# Minibinder variants against SepF

The binder covered a surface of the actinomycete cell division protein SepF made up of one face of a helix, the neighbouring strands and their connecting loops. Hydrophobic side chains lay there alongside charged ones and exposed backbone.

Target sequence: MSSPVRLPAEQEPYREPAVEPSRTADINRIIFITPKTFNEARSIGENFRDGFPVIINLSFMEHDHARRVVDFASGLIFGLNGSIEKVDNGVFLLSPHNVRVTTEDKQRIAEGFYNQS

Starting binder, 67 residues: PISIDFKKAREKFKKAKTVDEFMEVFQEQLDKIFDPFFYTDNPKADRLFKELIKVFKEEFKAFEARQ

Co-folded model of the target and the binder:
Amino acid sequence: MSSPVRLPAEQEPYREPAVEPSRTADINRIIFITPKTFNEARSIGENFRDGFPVIINLSFMEHDHARRVVDFASGLIFGLNGSIEKVDNGVFLLSPHNVRVTTEDKQRIAEGFYNQS
Amino acid sequence: PISIDFKKAREKFKKAKTVDEFMEVFQEQLDKIFDPFFYTDNPKADRLFKELIKVFKEEFKAFEARQ
Repeated sequence: MSSPVRLPAEQEPYREPAVEPSRTADINRIIFITPKTFNEARSIGENFRDGFPVIINLSFMEHDHARRVVDFASGLIFGLNGSIEKVDNGVFLLSPHNVRVTTEDKQRIAEGFYNQS
Repeated sequence: PISIDFKKAREKFKKAKTVDEFMEVFQEQLDKIFDPFFYTDNPKADRLFKELIKVFKEEFKAFEARQ
């Protein structure tokens, strides 16, 4: 067995990480919000700012209110360098920087919202 | 048929001088796709939304840099 190989890159050639966003979200740290009013949307921002992924169920809101919440959530995304995606009709996931929610967890979350009706 | 002209959208974002103006541009673009995006499984609307978010975030970085 030859000597342990040490990478010659102890000077660490800098390379762009082509690596994945770093973390899969723990389901217990995902905040679920079904706002009835725009005032309830404030907690979306508070939890997202604190680094929690947030699931927002807007399927029960009137169109203009739902649109205002989507506008607000999109503003949070640019302010905090996160992402927003639709996980079902009227249901959105806000993910903090470098946090990923798995497809399996998204499906379980969507099923959970329907079961909480 | 839904569409967004992202070249024109970027031009409008670059003209914005305030956060309110910047958000108005985003709202204008979202208007073009919102109903099929929000209410239906529409793959084109979903793709346009993802691109709109990408453009929005890129242009906001430029907006912050010029403040």

All structures and outcomes here were model predictions, untested by experiment. Each variant was made from, and compared with, the parent sequence, meaning the best design up to that point.

## The end of binder helix 2 and the target strands

The first variant combined F37V and F38M. Binder F37 had rested against target K86 and F92, and F38 against target L58, A66, G90 and F92. Checked in silico, the pair looked like a large upgrade. V37 and M38 kept the backbone hydrogen bonds to target K86 and G90 but gave up packing on K86 and A66, respectively. Binder D46 now packed against target K86, and binder F49 against target F92. Less bulk may have let the binder settle closer, though the two effects were not separated. Both replacements were carried forward.

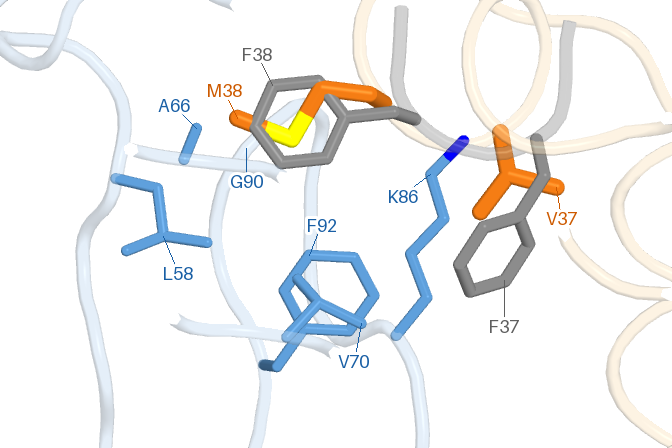
F37V and F38M, with old side chains gray, new ones orange and target residues blue, including L58, K86, G90 and F92. Here and below, any dashes link polar atoms that lie close in one sampled model; some don't hold up in repeat predictions, and the text doesn't count them.

V37W was paired with the loop replacement T40S. Both original residues had backbone hydrogen bonds to target K86, and V37 also touched target F92. After these replacements, the binder showed a loss in predicted affinity. W37 lay against target V70 and K86 instead of F92, S40 kept its bond, and binder D46 lost its salt bridge to K86. The large indole may have crowded this corner.

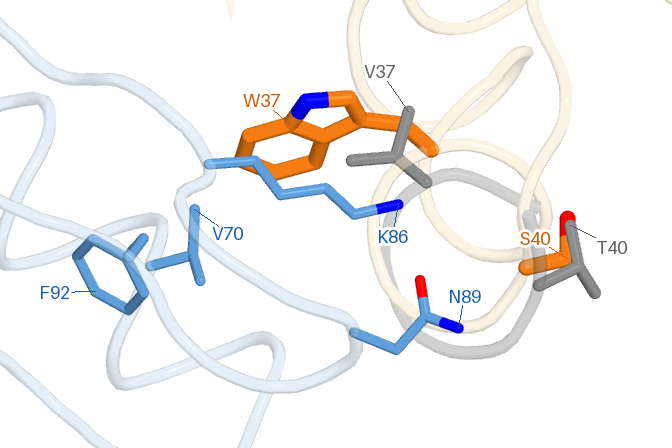
V37W and T40S with target V70, K86, N89 and F92.

M38F came with D46A in helix 3. Binder M38 had touched target L58, G90 and F92, while D46 had paired with target K86. With both changes, predicted affinity fell sharply. F38 added contact with target A66, but A46 had no steady partner, and binder D41 sat near the like charge of target D88. Losing the salt bridge plausibly contributed, although its share was not isolated.

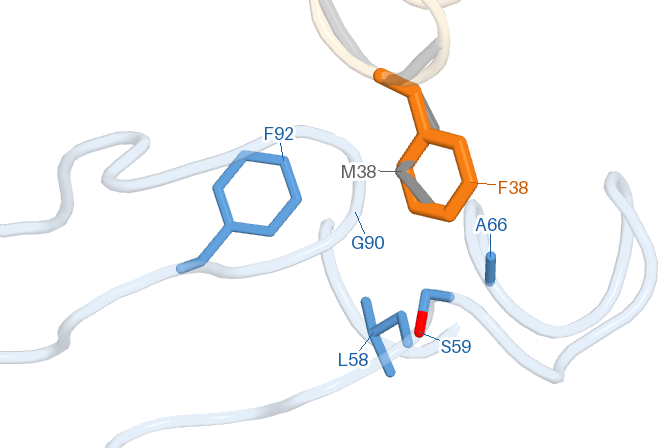
M38F with target L58, A66, G90 and F92.

D41L replaced a binder loop residue that had hydrogen-bonded to target N89. This variant was predicted to be a much weaker binder than the parent sequence. It could not be placed reliably on the target, so its contacts were unknown. Leucine's side chain cannot hydrogen-bond, and the aspartate may also have helped shape the loop.

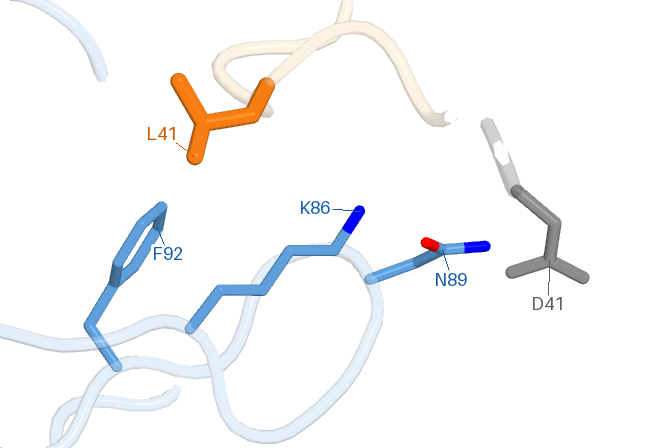
D41L laid onto the parent sequence's pose, with target K86, N89 and F92.

V37W was then made alone, again removing the valine that rested on target F92. In silico, it looked like a downgrade. The tryptophan once more reached target V70 and K86, while binder D46 and F49 lost their packing on target K86 and F92. Binder Y39 gained a contact with target G90. Tryptophan thus carried a cost without T40S, probably by holding helix 3 away from the strands.

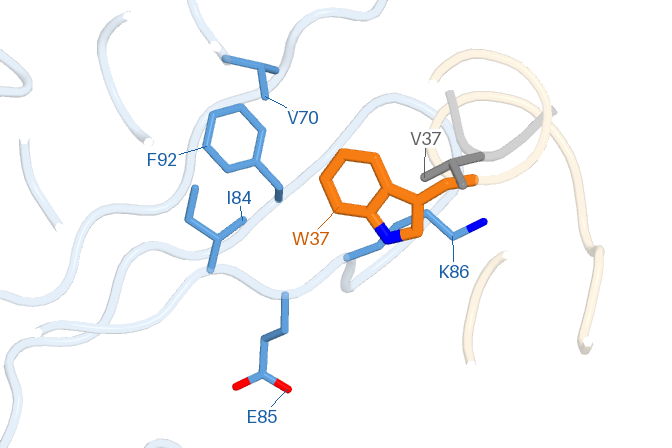
V37W with target V70, I84, K86 and F92.

## The target helix and the strand edge

Q27H and I53N changed both contacting helices. Binder Q27 had leaned on target D71, and I53 on target I84. After the pair, the binder showed a large loss in computed affinity. H27 made a backbone hydrogen bond to target R67 but left D71, while N53 still touched I84. A polar amide against a hydrophobic side chain was a plausible penalty, but either replacement could have been responsible.

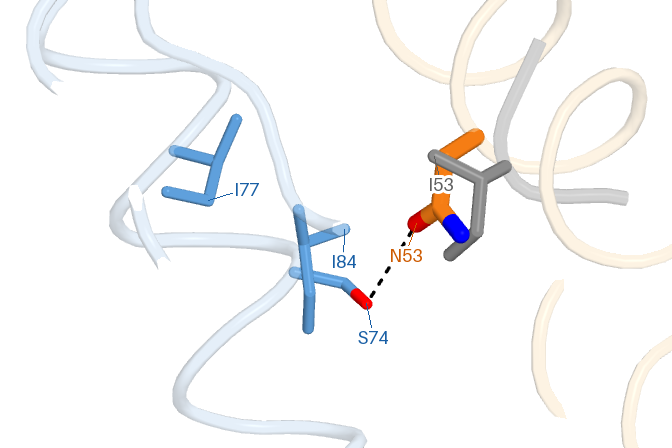
I53N with target S74, I77 and I84.

V37N put an amide where valine had touched target F92 and bonded through the backbone to target K86. With this replacement, expected affinity dropped steeply. No dependable bound arrangement emerged. Since asparagine is close to valine in size, the result suggested that the site needed hydrophobic character as well as a fit.

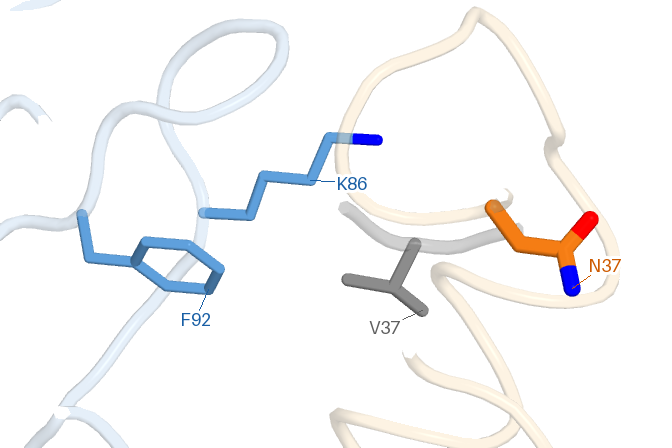
V37N with target K86 and F92.

K57G removed a helix 3 side chain that had hydrogen-bonded to the backbone of target G82. The variant was about the same as the parent sequence in predicted binding and was not kept. G57 made no lasting contact. The lysine's bond was probably worth little, as is common for flexible polar groups that water can also satisfy.

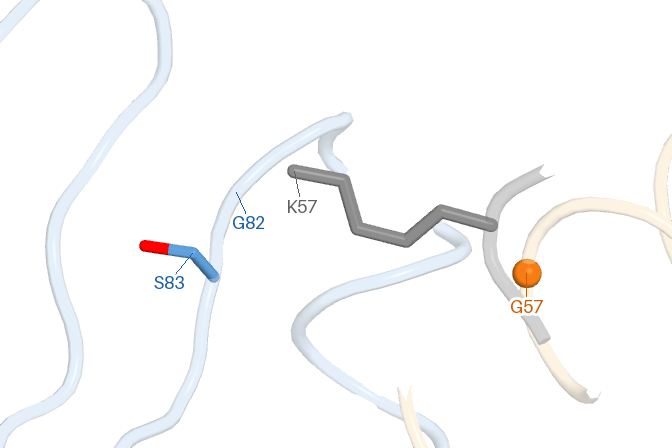
K57G with target G82 and S83.

V37G took away the binder side chain that lay on target F92. Checked computationally, it looked like a major downgrade. The model found no trustworthy placement for the binder. Glycine presumably left a gap beside F92 and may also have loosened the end of helix 2.

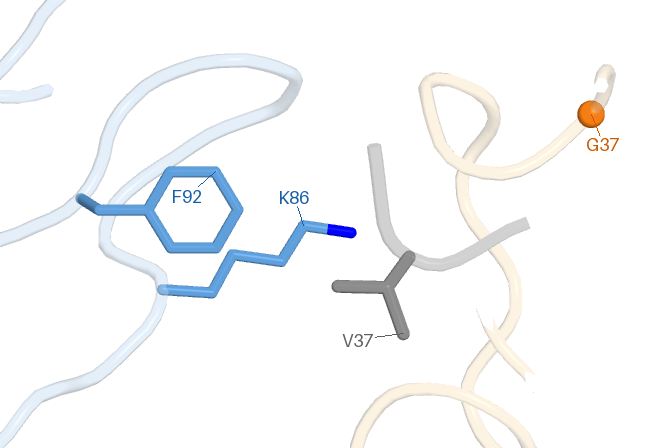
V37G laid onto the parent sequence's pose, with target K86 and F92.

D20K and D46N each replaced a binder aspartate. D20, in helix 2, had no steady target contact, whereas D46 had packed and formed a salt bridge with target K86. After both replacements, the binder showed a gain in predicted affinity. K20 stayed out of the interface, and N46 lay against K86 with a hydrogen bond, so a negative charge was evidently not essential there. The gain could have come from the amide or from the more positive overall charge. Both entered the parent sequence.

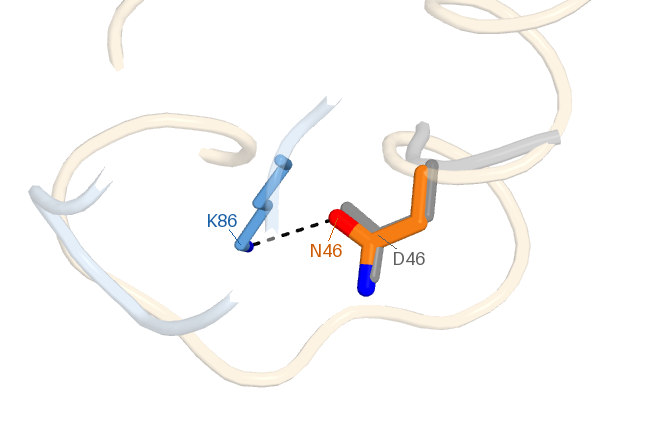
D46N with target K86.

L30S and D35L changed the face of helix 2, where L30 had packed against target R67 and D35 had hydrogen-bonded to target H63. With this pair, modelled affinity decreased greatly. S30 only grazed target D71, and L35 found no stable partner. The variant had lost both a nonpolar contact and a polar one, and either loss might have dominated.

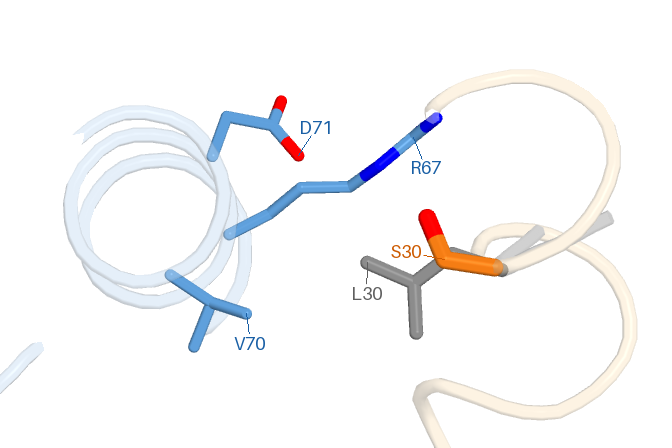
L30S with target R67, V70 and D71.

Q27E was combined with M38F. Binder Q27 had touched target D71 and made a backbone hydrogen bond to R67, while M38 sat among target L58, G90 and F92. The variant was a weaker binder than the parent sequence in the predictions. E27 kept its contacts but brought a negative charge beside D71. F38 reached target A66, which binder F34 no longer touched. Charge repulsion and crowding were both possible causes.

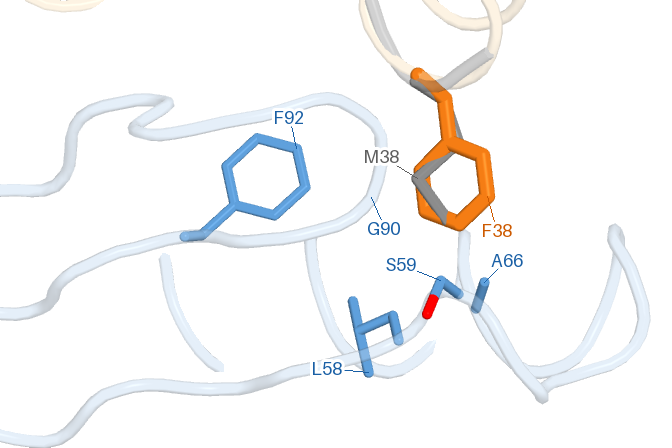
M38F with target L58, S59, A66, G90 and F92.

M38F alone exchanged the same methionine, beside target L58, G90 and F92, for a ring. In silico, this looked like a downgrade. F38 again gained target A66 as binder F34 lost it, suggesting that the rigid ring disturbed a neighbour that flexible methionine accommodated. The preceding loss therefore did not require Q27E as an explanation.

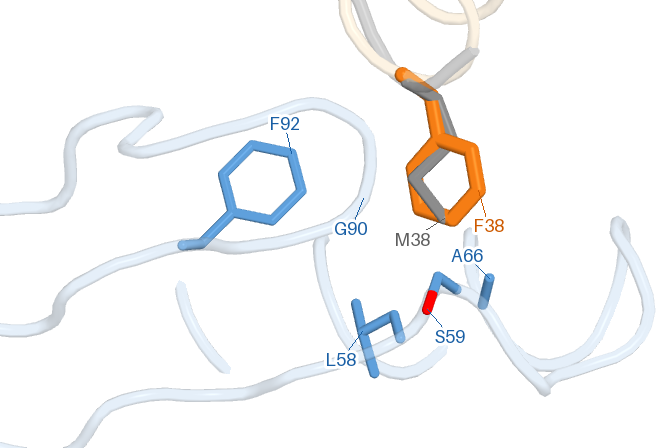
M38F with target L58, A66, G90 and F92.

L30V and Y39R replaced helix 2 residues that had rested on target R67 and H63, respectively. With the two together, predicted affinity fell a long way. V30 still touched R67, but R39 left H63 and merely brushed target N89. Loss of the aromatic contact, or valine's shorter reach and lower helix propensity, could have explained the fall.

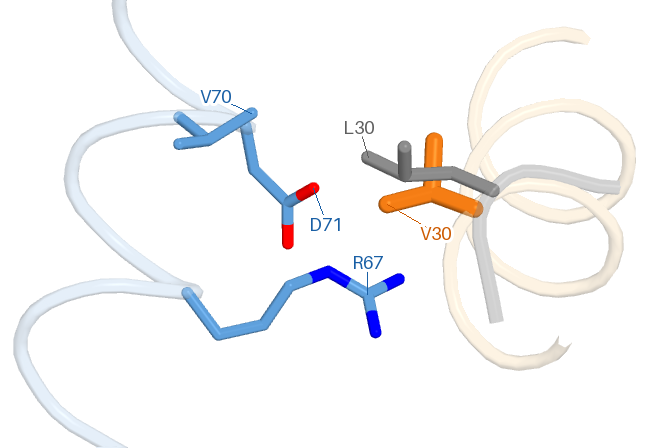
L30V with target R67, V70 and D71.

## Binder helix 3 and the patch around target F78

P36W was paired with K57Y. Binder P36, in helix 2, had made only glancing contact with target K86, and K57 had bonded to the backbone of target G82. This variant was predicted to bind more weakly than the parent sequence. W36 still hardly reached K86, while Y57 packed against target N81 and hydrogen-bonded to it. These contacts did not explain the loss, though removing proline may have altered the local backbone.

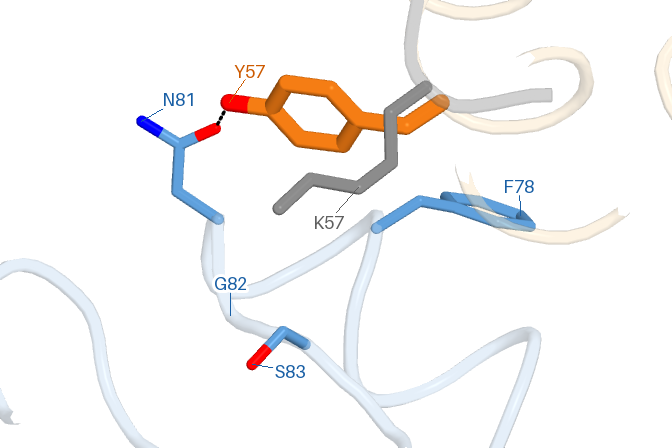
K57Y with target F78, N81, G82 and S83.

F56G removed a helix 3 ring that had lain on target S74 and F78. Checked in silico, it looked like an upgrade. G56 scarcely touched F78, but binder M23, K57 and F60 gained contacts with target G75, I77 and G79, respectively, while binder F49 lost one with target E85. The ring may have acted as a spacer that kept its neighbours off the target helix. F56G was carried forward.

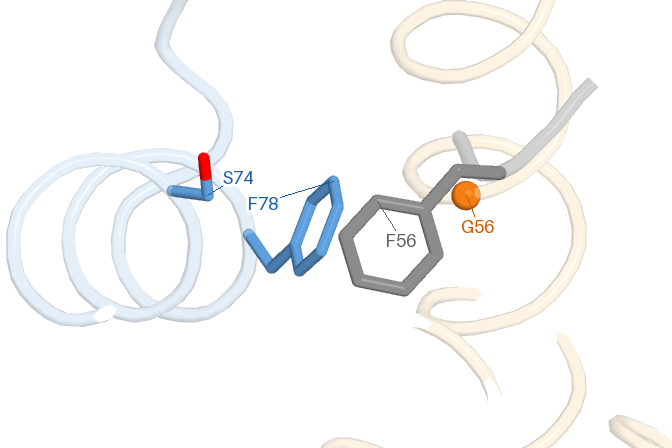
F56G with target S74 and F78.

F60I changed the ring one turn further along, which had covered target F78 and G79. After the replacement, the binder showed rough parity with the parent sequence in predicted affinity. I60 kept the F78 contact and lost G79, suggesting that an aliphatic side chain was enough here. The parent sequence retained F60.

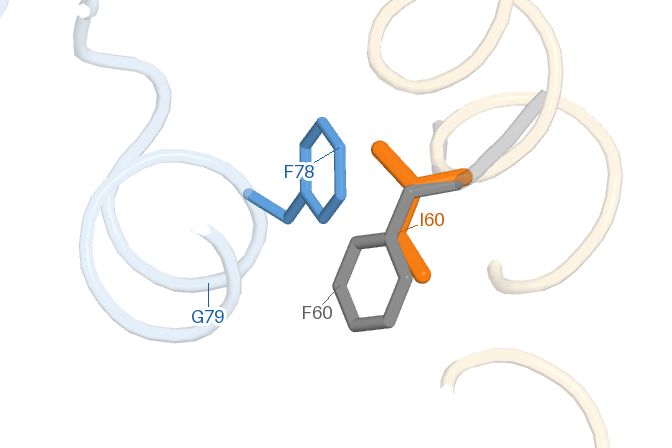
F60I with target F78 and G79.

## The face of binder helix 2

L30Q and F34V were made together. Binder L30 had touched target R67, and F34 had spanned target H63, A66, R67 and V70. With these changes, computed affinity decreased. Q30 touched V70 and hydrogen-bonded to target D71, but V34 reached only R67, and binder M38 lost its packing on target L58 and G90. Binder D35 gained a salt bridge to target R67, while binder D31 approached the like charge of D71. The new polar contacts apparently did not repay the lost packing.

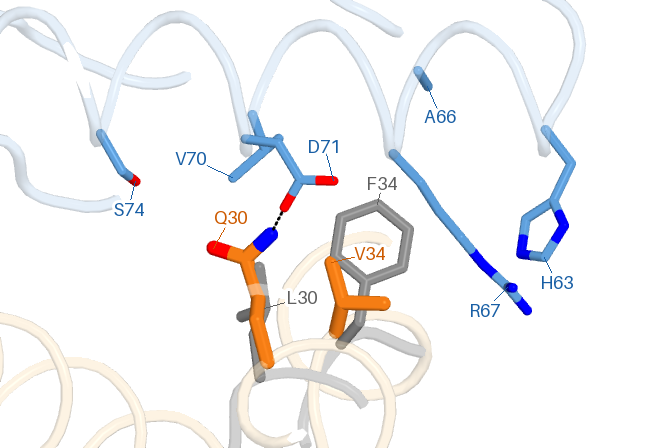
L30Q and F34V with target H63, A66, R67, V70 and D71.

Q27E and M38E introduced acids where binder Q27 had met target R67 and D71, and M38 had met target L58, G90 and F92. The variant was essentially no different from the parent sequence in predicted binding and was not adopted. E27 sat near the like charge of D71. E38 kept the L58 contact and the backbone bond to G90 but left F92, and binder F34 lost target H63. The contacts did not explain this tolerance, although a flexible, unbranched chain may have mattered more at position 38 than hydrophobicity.

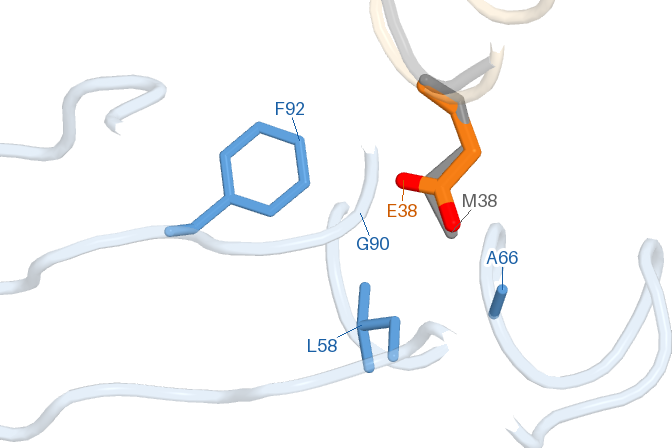
M38E with target L58, A66, G90 and F92.

## The whole interface

The best design carried D20K, F37V, F38M, D46N and F56G. It was predicted to bind far better than the start, with a confidently modelled interface.

Final sequence: PISIDFKKAREKFKKAKTVKEFMEVFQEQLDKIFDPVMYTDNPKANRLFKELIKVGKEEFKAFEARQ

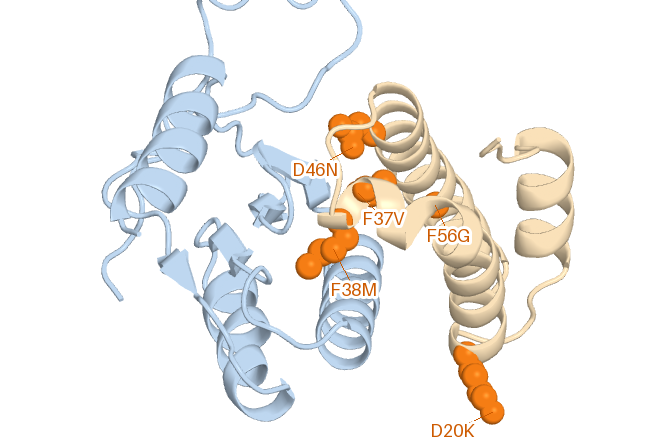
The final complex, with the target pale blue, the binder pale orange and side chains that differ from the start as orange spheres.

At the target strands, the predictions favored a compact hydrophobic residue at binder position 37, against target F92, and flexible methionine over phenylalanine at 38, with backbone hydrogen bonds to target K86 and G90 intact. The preferred designs also had a polar partner for K86 at binder position 46 and kept aspartate at 41.

Along the target helix, they favored keeping binder L30, F34 and Y39 for packing and D35 for hydrogen bonding, with hydrophobic I53 against target I84 on the adjacent strand, although this evidence came from paired replacements. Binder D31, never varied, formed a salt bridge to target R67. Around target F78, the favored arrangement was hydrophobic cover from binder F22, M23, F26 and either F60 or I60, with room left at position 56.

The changes to avoid, according to the predictions, were tryptophan, asparagine or glycine at binder position 37, phenylalanine at 38 or 56, leucine at 41, and combinations that stripped packing from the face of helix 2.